Researcher: The target is the molybdopterin synthase sulfur carrier subunit from a Pseudomonadota bacterium: MMGKVNVRFFANLKDLAGTDSLDFEIKDNMTVKEFVSKLLNELPALKAMMEQRRVFISINQEMAQNDDIIKDGDEIGLLPPFSGG

The starting binder is a nanobody: DVQLVESGGGSVQAGGSLRLSCAASGRKPGITVMAWFRQAPGKEREFVVAINTKGDITSYADSVKGRFTISVDNAKDTVYLQMNSLKPEDTAVYYCAAGRVLATRTRRYDYWGLGTQVTVSS

Predicted structure:
Amino acid sequence: MMGKVNVRFFANLKDLAGTDSLDFEIKDNMTVKEFVSKLLNELPALKAMMEQRRVFISINQEMAQNDDIIKDGDEIGLLPPFSGG
Amino acid sequence: DVQLVESGGGSVQAGGSLRLSCAASGRKPGITVMAWFRQAPGKEREFVVAINTKGDITSYADSVKGRFTISVDNAKDTVYLQMNSLKPEDTAVYYCAAGRVLATRTRRYDYWGLGTQVTVSS
Repeated sequence: MMGKVNVRFFANLKDLAGTDSLDFEIKDNMTVKEFVSKLLNELPALKAMMEQRRVFISINQEMAQNDDIIKDGDEIGLLPPFSGG
Repeated sequence: DVQLVESGGGSVQAGGSLRLSCAASGRKPGITVMAWFRQAPGKEREFVVAINTKGDITSYADSVKGRFTISVDNAKDTVYLQMNSLKPEDTAVYYCAAGRVLATRTRRYDYWGLGTQVTVSS
């Protein structure tokens, strides 16, 4: 059975995504790395920022690593870097 | 509501070109993306290309990169798809779509045209 997560876009990522959040289907045992790959295939406008490593991933407001597992009902945050600016 | 009308479809031999147009009416705030999808017989509707209305963000499916070019004319509320170097595999009904998110999935688009047939013969 496939799960779902809510993806939240912060700061300028809202403009690229065109919304502040979207629901996204996931498979069992999906890693953050796999999720980002699927996300970029479905939302290609984000590729440039993600390839430049200007975006951090959180799971339920805690920073995530590539091998972390995403679960049904998680809130996934896409956060731009906190550069002084 | 946004209404979308495609035109410019037709038949062409492989290697030829066609230019599709999608005229939009009833533009709404927040509807900032125009896209083309296509559906060949027996297949699901697939993403071809999308552009934001500002015109500075585009994304193309790998199968059409280098051959197809999307552009927007905001004065006419019209999106164009220039299709060069056409192949029989490009044969499909081409649909214009509009939505809030530049996405490759059909469910992300709120408004759809009725489609225009493109046929590419060997």

Where do they meet?

Modeller: The target site spans helical residues D15–A17, N41, E42, P44 and A45, strand residues L22–F24, and loop residues G18, T19 and L43. The nanobody initially engages it mostly through CDR3. Numbering is sequential along each chain. All structures and binding effects here are predictions, not experimental findings.

Researcher: Binder I57 in CDR2 grazes target L16 and A45, and R107 in CDR3 grazes target D23. Are I57T and R107G predicted to compromise binding?

Modeller: Yes, severely, and no reliable pose emerges. Such faint contacts don't explain the loss.

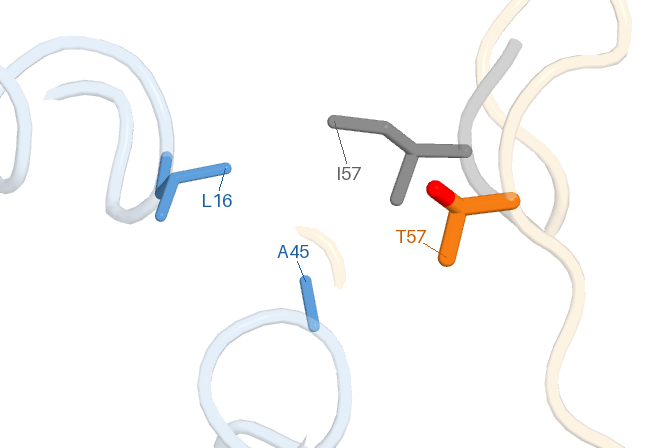
I57T near target L16 and A45, with the old side chain gray, the new one orange and target residues blue. Each close-up shows one of several predicted models, with close polar atoms joined by dashes; a bond that most other predictions lack is treated as absent in the text.

Researcher: S59 in CDR2 rests on target P44. R108 in CDR3 lies against target L22 and hydrogen-bonds to D23's backbone. Are S59K and R108K expected to enhance or reduce affinity?

Modeller: They are expected to reduce it greatly, leaving the pose uncertain. Lysine may crowd P44 or fail to reproduce arginine's hydrogen bond.

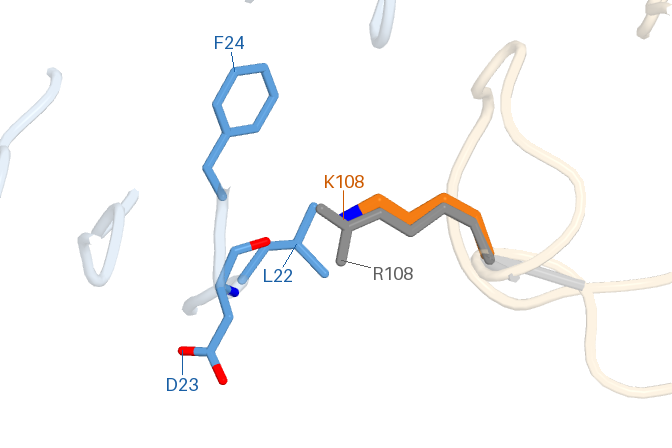
R108K, overlaid on the earlier pose, with target L22, D23 and F24.

Researcher: T104 in CDR3 hydrogen-bonds to the backbones of target N41 and E42 and touches E42 and P44. How would T104D, together with I57S, change predicted engagement?

Modeller: Modelled engagement weakens sharply, with no dependable pose. Aspartate may be repelled by target E42, though its effect isn't isolated.

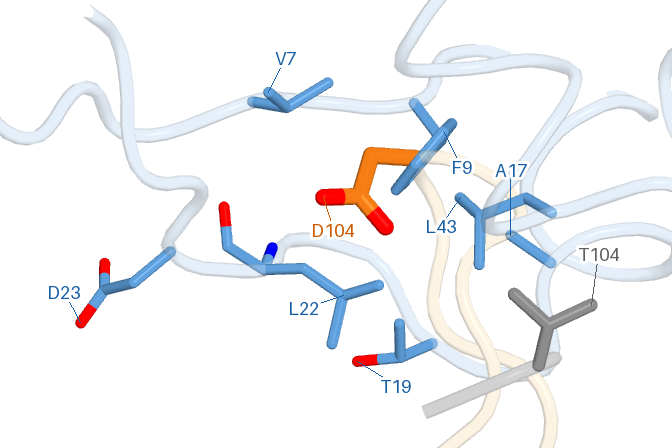
T104D, overlaid on the earlier pose, amid target residues including A17, L22 and L43.

Researcher: D56 in CDR2 has no lasting target contact, while R105 in CDR3 forms a salt bridge with target E42. With D56G and R105K, does the modelled binder attach better?

Modeller: Yes, it is predicted to, and this becomes the working design. K105 touches E42 without the salt bridge, and G56 makes no steady contact, so the contacts don't explain the gain. Removing a negative charge near an acidic site might help.

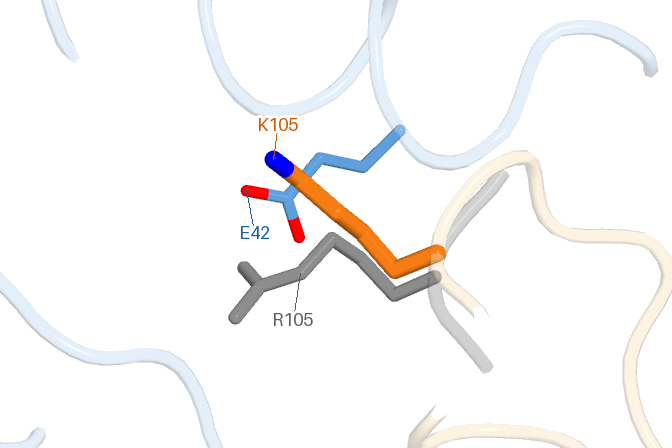
R105K beside target E42.

Researcher: In CDR3, R100 brushes target G18, and A103 brushes target E42, L43 and P44. Should R100Y with A103R count as a predicted gain of binding?

Modeller: No, predicted binding falls steeply and the pose is unresolved. Arginine may need more room than alanine's spot offers.

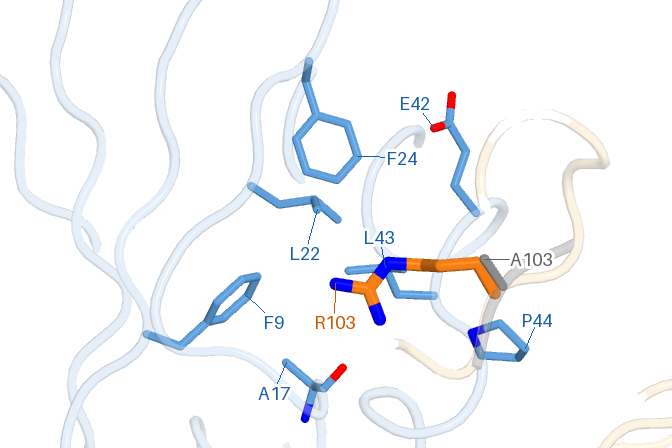
A103R, overlaid on the earlier pose, amid target residues including E42, L43 and P44.

Researcher: V33 in CDR1 makes no stable contact, and I57 still skims target L16 and A45. Do V33I and I57V compromise predicted binding?

Modeller: No, the prediction improves, and both enter the working design. I33 reaches target G18, and V57 settles against D15 and L16. Binder N52 and L102 gain hydrogen bonds to the backbones of target D15 and A17, respectively. Binder V101 trades T19 for L43, while S59 and L102 ease off P44. Lengthening one side chain and shortening another seems to reseat the nanobody.

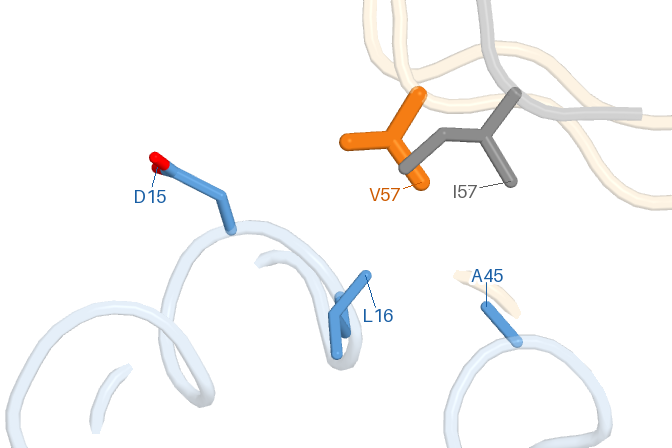
I57V with target D15, L16 and A45.

Researcher: T104 retains its hydrogen bonds to target N41 and E42, and K105 leans on E42. What is expected of affinity with T104F and K105P?

Modeller: A large reduction is expected, with no trustworthy pose. Phenylalanine lacks threonine's hydroxyl, and proline removes a positive charge and restricts the backbone. Either could disrupt the loop.

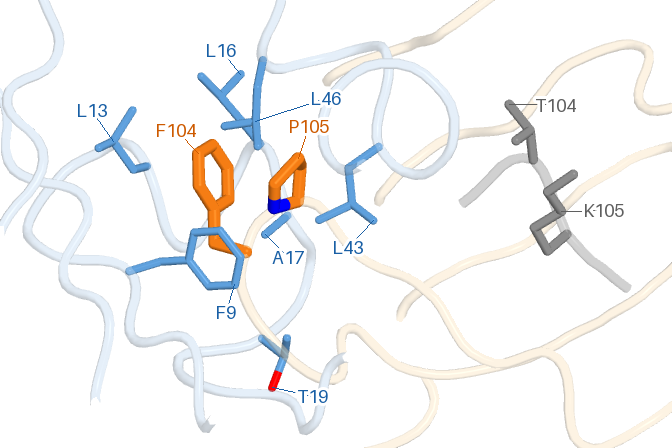
T104F and K105P, overlaid on the earlier pose, amid target residues including L16, A17 and L43.

Researcher: S59 now only skims target P44 and A45, while V101 in CDR3 nestles against target L22 and L43. How would S59T and V101S change modelled engagement?

Modeller: It weakens in the prediction. T59 meets P44, but S101 lies against T19 instead of the leucines, and binder L102 loses target A45. Giving up hydrophobic contact is a likely cost.

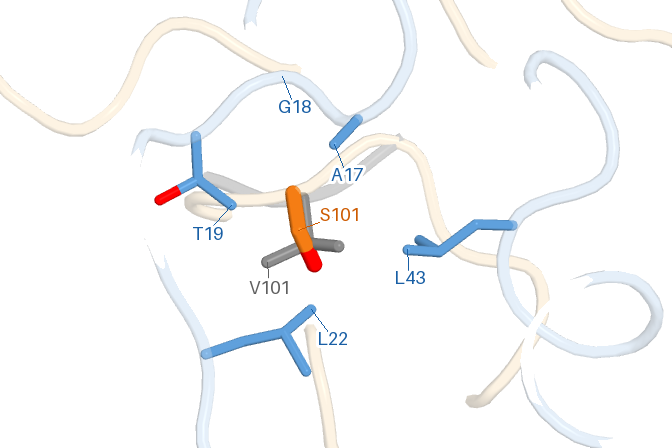
V101S with target A17, G18, T19, L22 and L43.

Researcher: In CDR1, T32 grazes target G18 and I33 sits against it. After T32I and I33T, is the binder predicted to attach better?

Modeller: No, it is predicted to attach far less well. I32 still only grazes G18, and T33 loses hold. Binder N52 and V57 lose their grip around target D15 and L16, while the earlier P44 and T19 contacts return. This reversal suggests that I33 supports the newer seating.

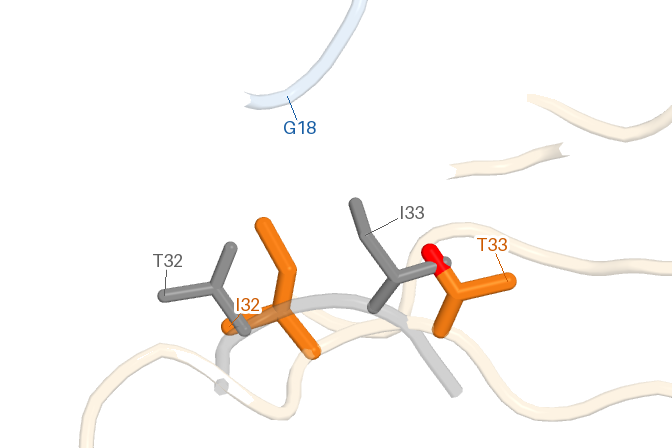
I33T and T32I near target G18.

Researcher: N52 in CDR2 hydrogen-bonds to target D15's backbone, and T104 to those of N41 and E42. Is N52F with T104R a gain-of-binding variant in the model?

Modeller: No, it loses much predicted binding and has no credible pose. Both substitutions put bulk where compact polar side chains made hydrogen bonds, probably spoiling the fit.

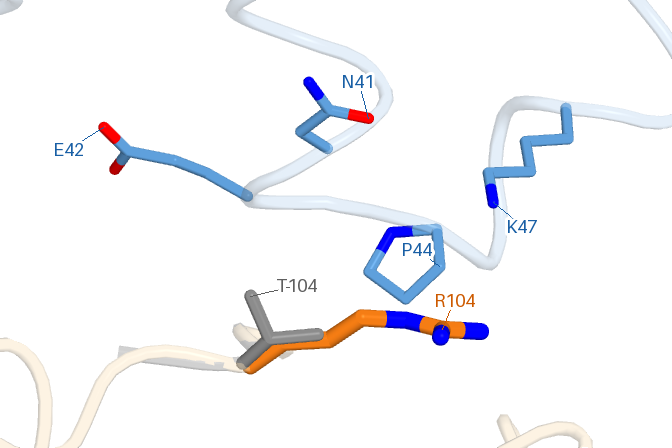
T104R, overlaid on the earlier pose, with target N41, E42, P44 and K47.

Researcher: Take S59, lightly touching target P44 and A45, and V101, against L22 and L43. Would S59F and V101E compromise predicted binding?

Modeller: Yes, heavily, and the pose is uncertain. Burying glutamate against leucines is probably costly, and phenylalanine may also be too large.

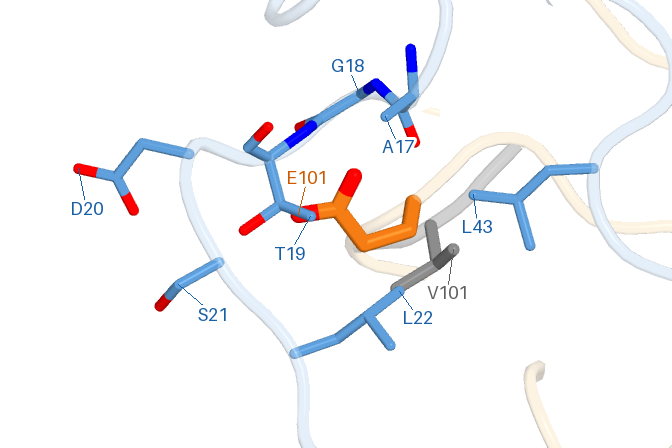
V101E, overlaid on the earlier pose, amid target residues including T19, L22 and L43.

Researcher: L102 in CDR3 touches target A45 and shares a backbone hydrogen bond with A17. A103 brushes target E42 and L43. Are L102R and A103L expected to raise or lower affinity?

Modeller: They are expected to lower it sharply, without a convincing pose. Added charge or bulk may keep the loop from approaching the target's backbone.

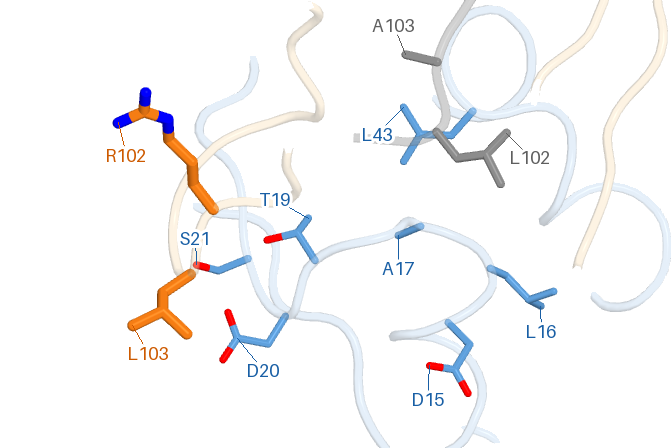
L102R and A103L, overlaid on the earlier pose, amid target residues including L16, A17 and L43.

Researcher: V57 rests against target D15 and L16, while neighbouring T58 has no persistent contact. How would V57S and T58L alter predicted engagement?

Modeller: Modelled engagement strengthens, making this the working design. S57 keeps both contacts and hydrogen-bonds to D15 through its side chain and backbone. Binder N52 and G55 add bonds to D15, S59 regains P44, and L58 just grazes A45. Surrounding the aspartate with donors plausibly explains the gain. Serine's earlier poor showing came alongside T104D, in a different background.

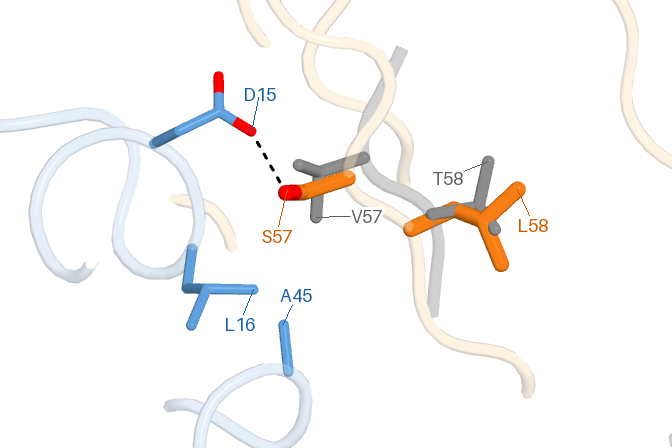
V57S and T58L with target D15, L16 and A45.

Researcher: S59 now sits on target P44 and A45, and L102 still contacts A17 and A45. With S59F and L102W, does the modelled binder attach better?

Modeller: No, predicted attachment is far poorer, with no reliable pose. Two aromatic side chains may overcrowd the surface around A45.

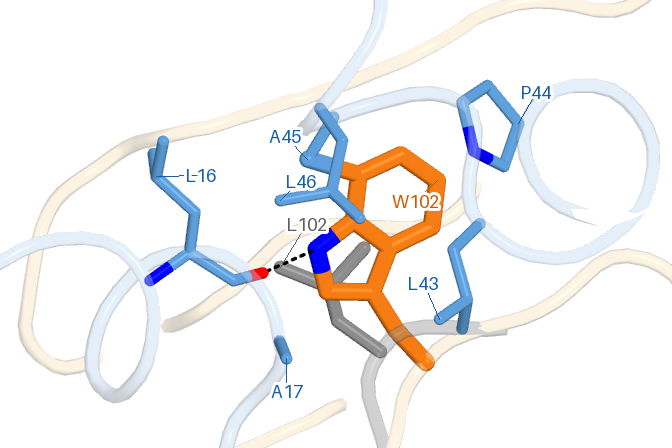
L102W amid target residues including L16, A17, P44 and A45.

Researcher: S57 hydrogen-bonds to target D15, and V101 contacts L22 and L43. Should S57I with V101A be considered a predicted gain?

Modeller: No, it loses predicted binding. I57 touches D15 and L16 without hydrogen bonds, and A101 hardly reaches the leucines. Binder N52 also releases D15 and I33 leaves G18, although R108 gains contact with E42. Polar and hydrophobic anchors both appear to loosen.

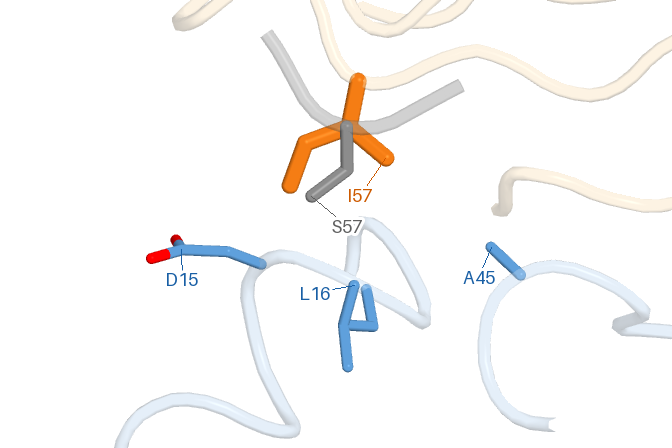
S57I with target D15, L16 and A45.

Researcher: I33 lies against target G18, and S59 against P44 and A45. Do I33L and S59Y compromise predicted binding relative to the working design?

Modeller: Yes, substantially. Both new side chains keep those partners, and binder L102 even adds contact with target L16 and A17, so the contacts don't account for the drop.

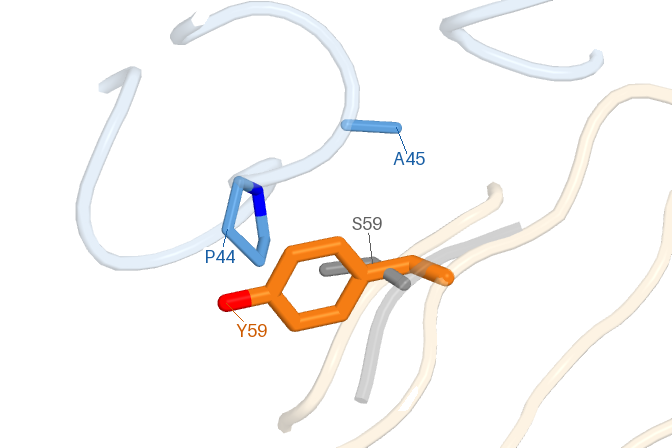
S59Y with target P44 and A45.

Researcher: Which design comes out best overall?

Modeller: The one carrying V33I, D56G, I57S, T58L and R105K. Its predicted binding is far better than the starting nanobody's, with moderate confidence in the interface. Its sequence is: DVQLVESGGGSVQAGGSLRLSCAASGRKPGITIMAWFRQAPGKEREFVVAINTKGGSLSYADSVKGRFTISVDNAKDTVYLQMNSLKPEDTAVYYCAAGRVLATKTRRYDYWGLGTQVTVSS

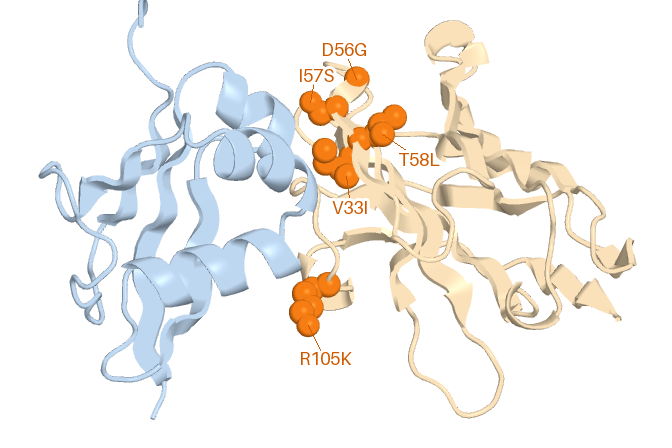
The final complex, with the target pale blue, the binder pale orange and side chains that differ from the start as orange spheres.

Researcher: What does this target want from a binder?

Modeller: The predictions favor hydrogen-bond donors around target D15, supplied by binder N52, S57 and the G55 backbone. They favor branched hydrophobic side chains at binder I33, against target G18, at V101, against L22 and L43, and at L102, against A45. Compact T104 bonds to the backbones of target N41 and E42. Positive side chains suit E42, which touches binder K105 and forms salt bridges with R107 and R108.

The predictions disfavor bulk at binder positions 59 and 102–104, polar or smaller residues at 101, and acid beside target E42. Every substitution came paired with another, however, so these preferences for individual positions remain inferences.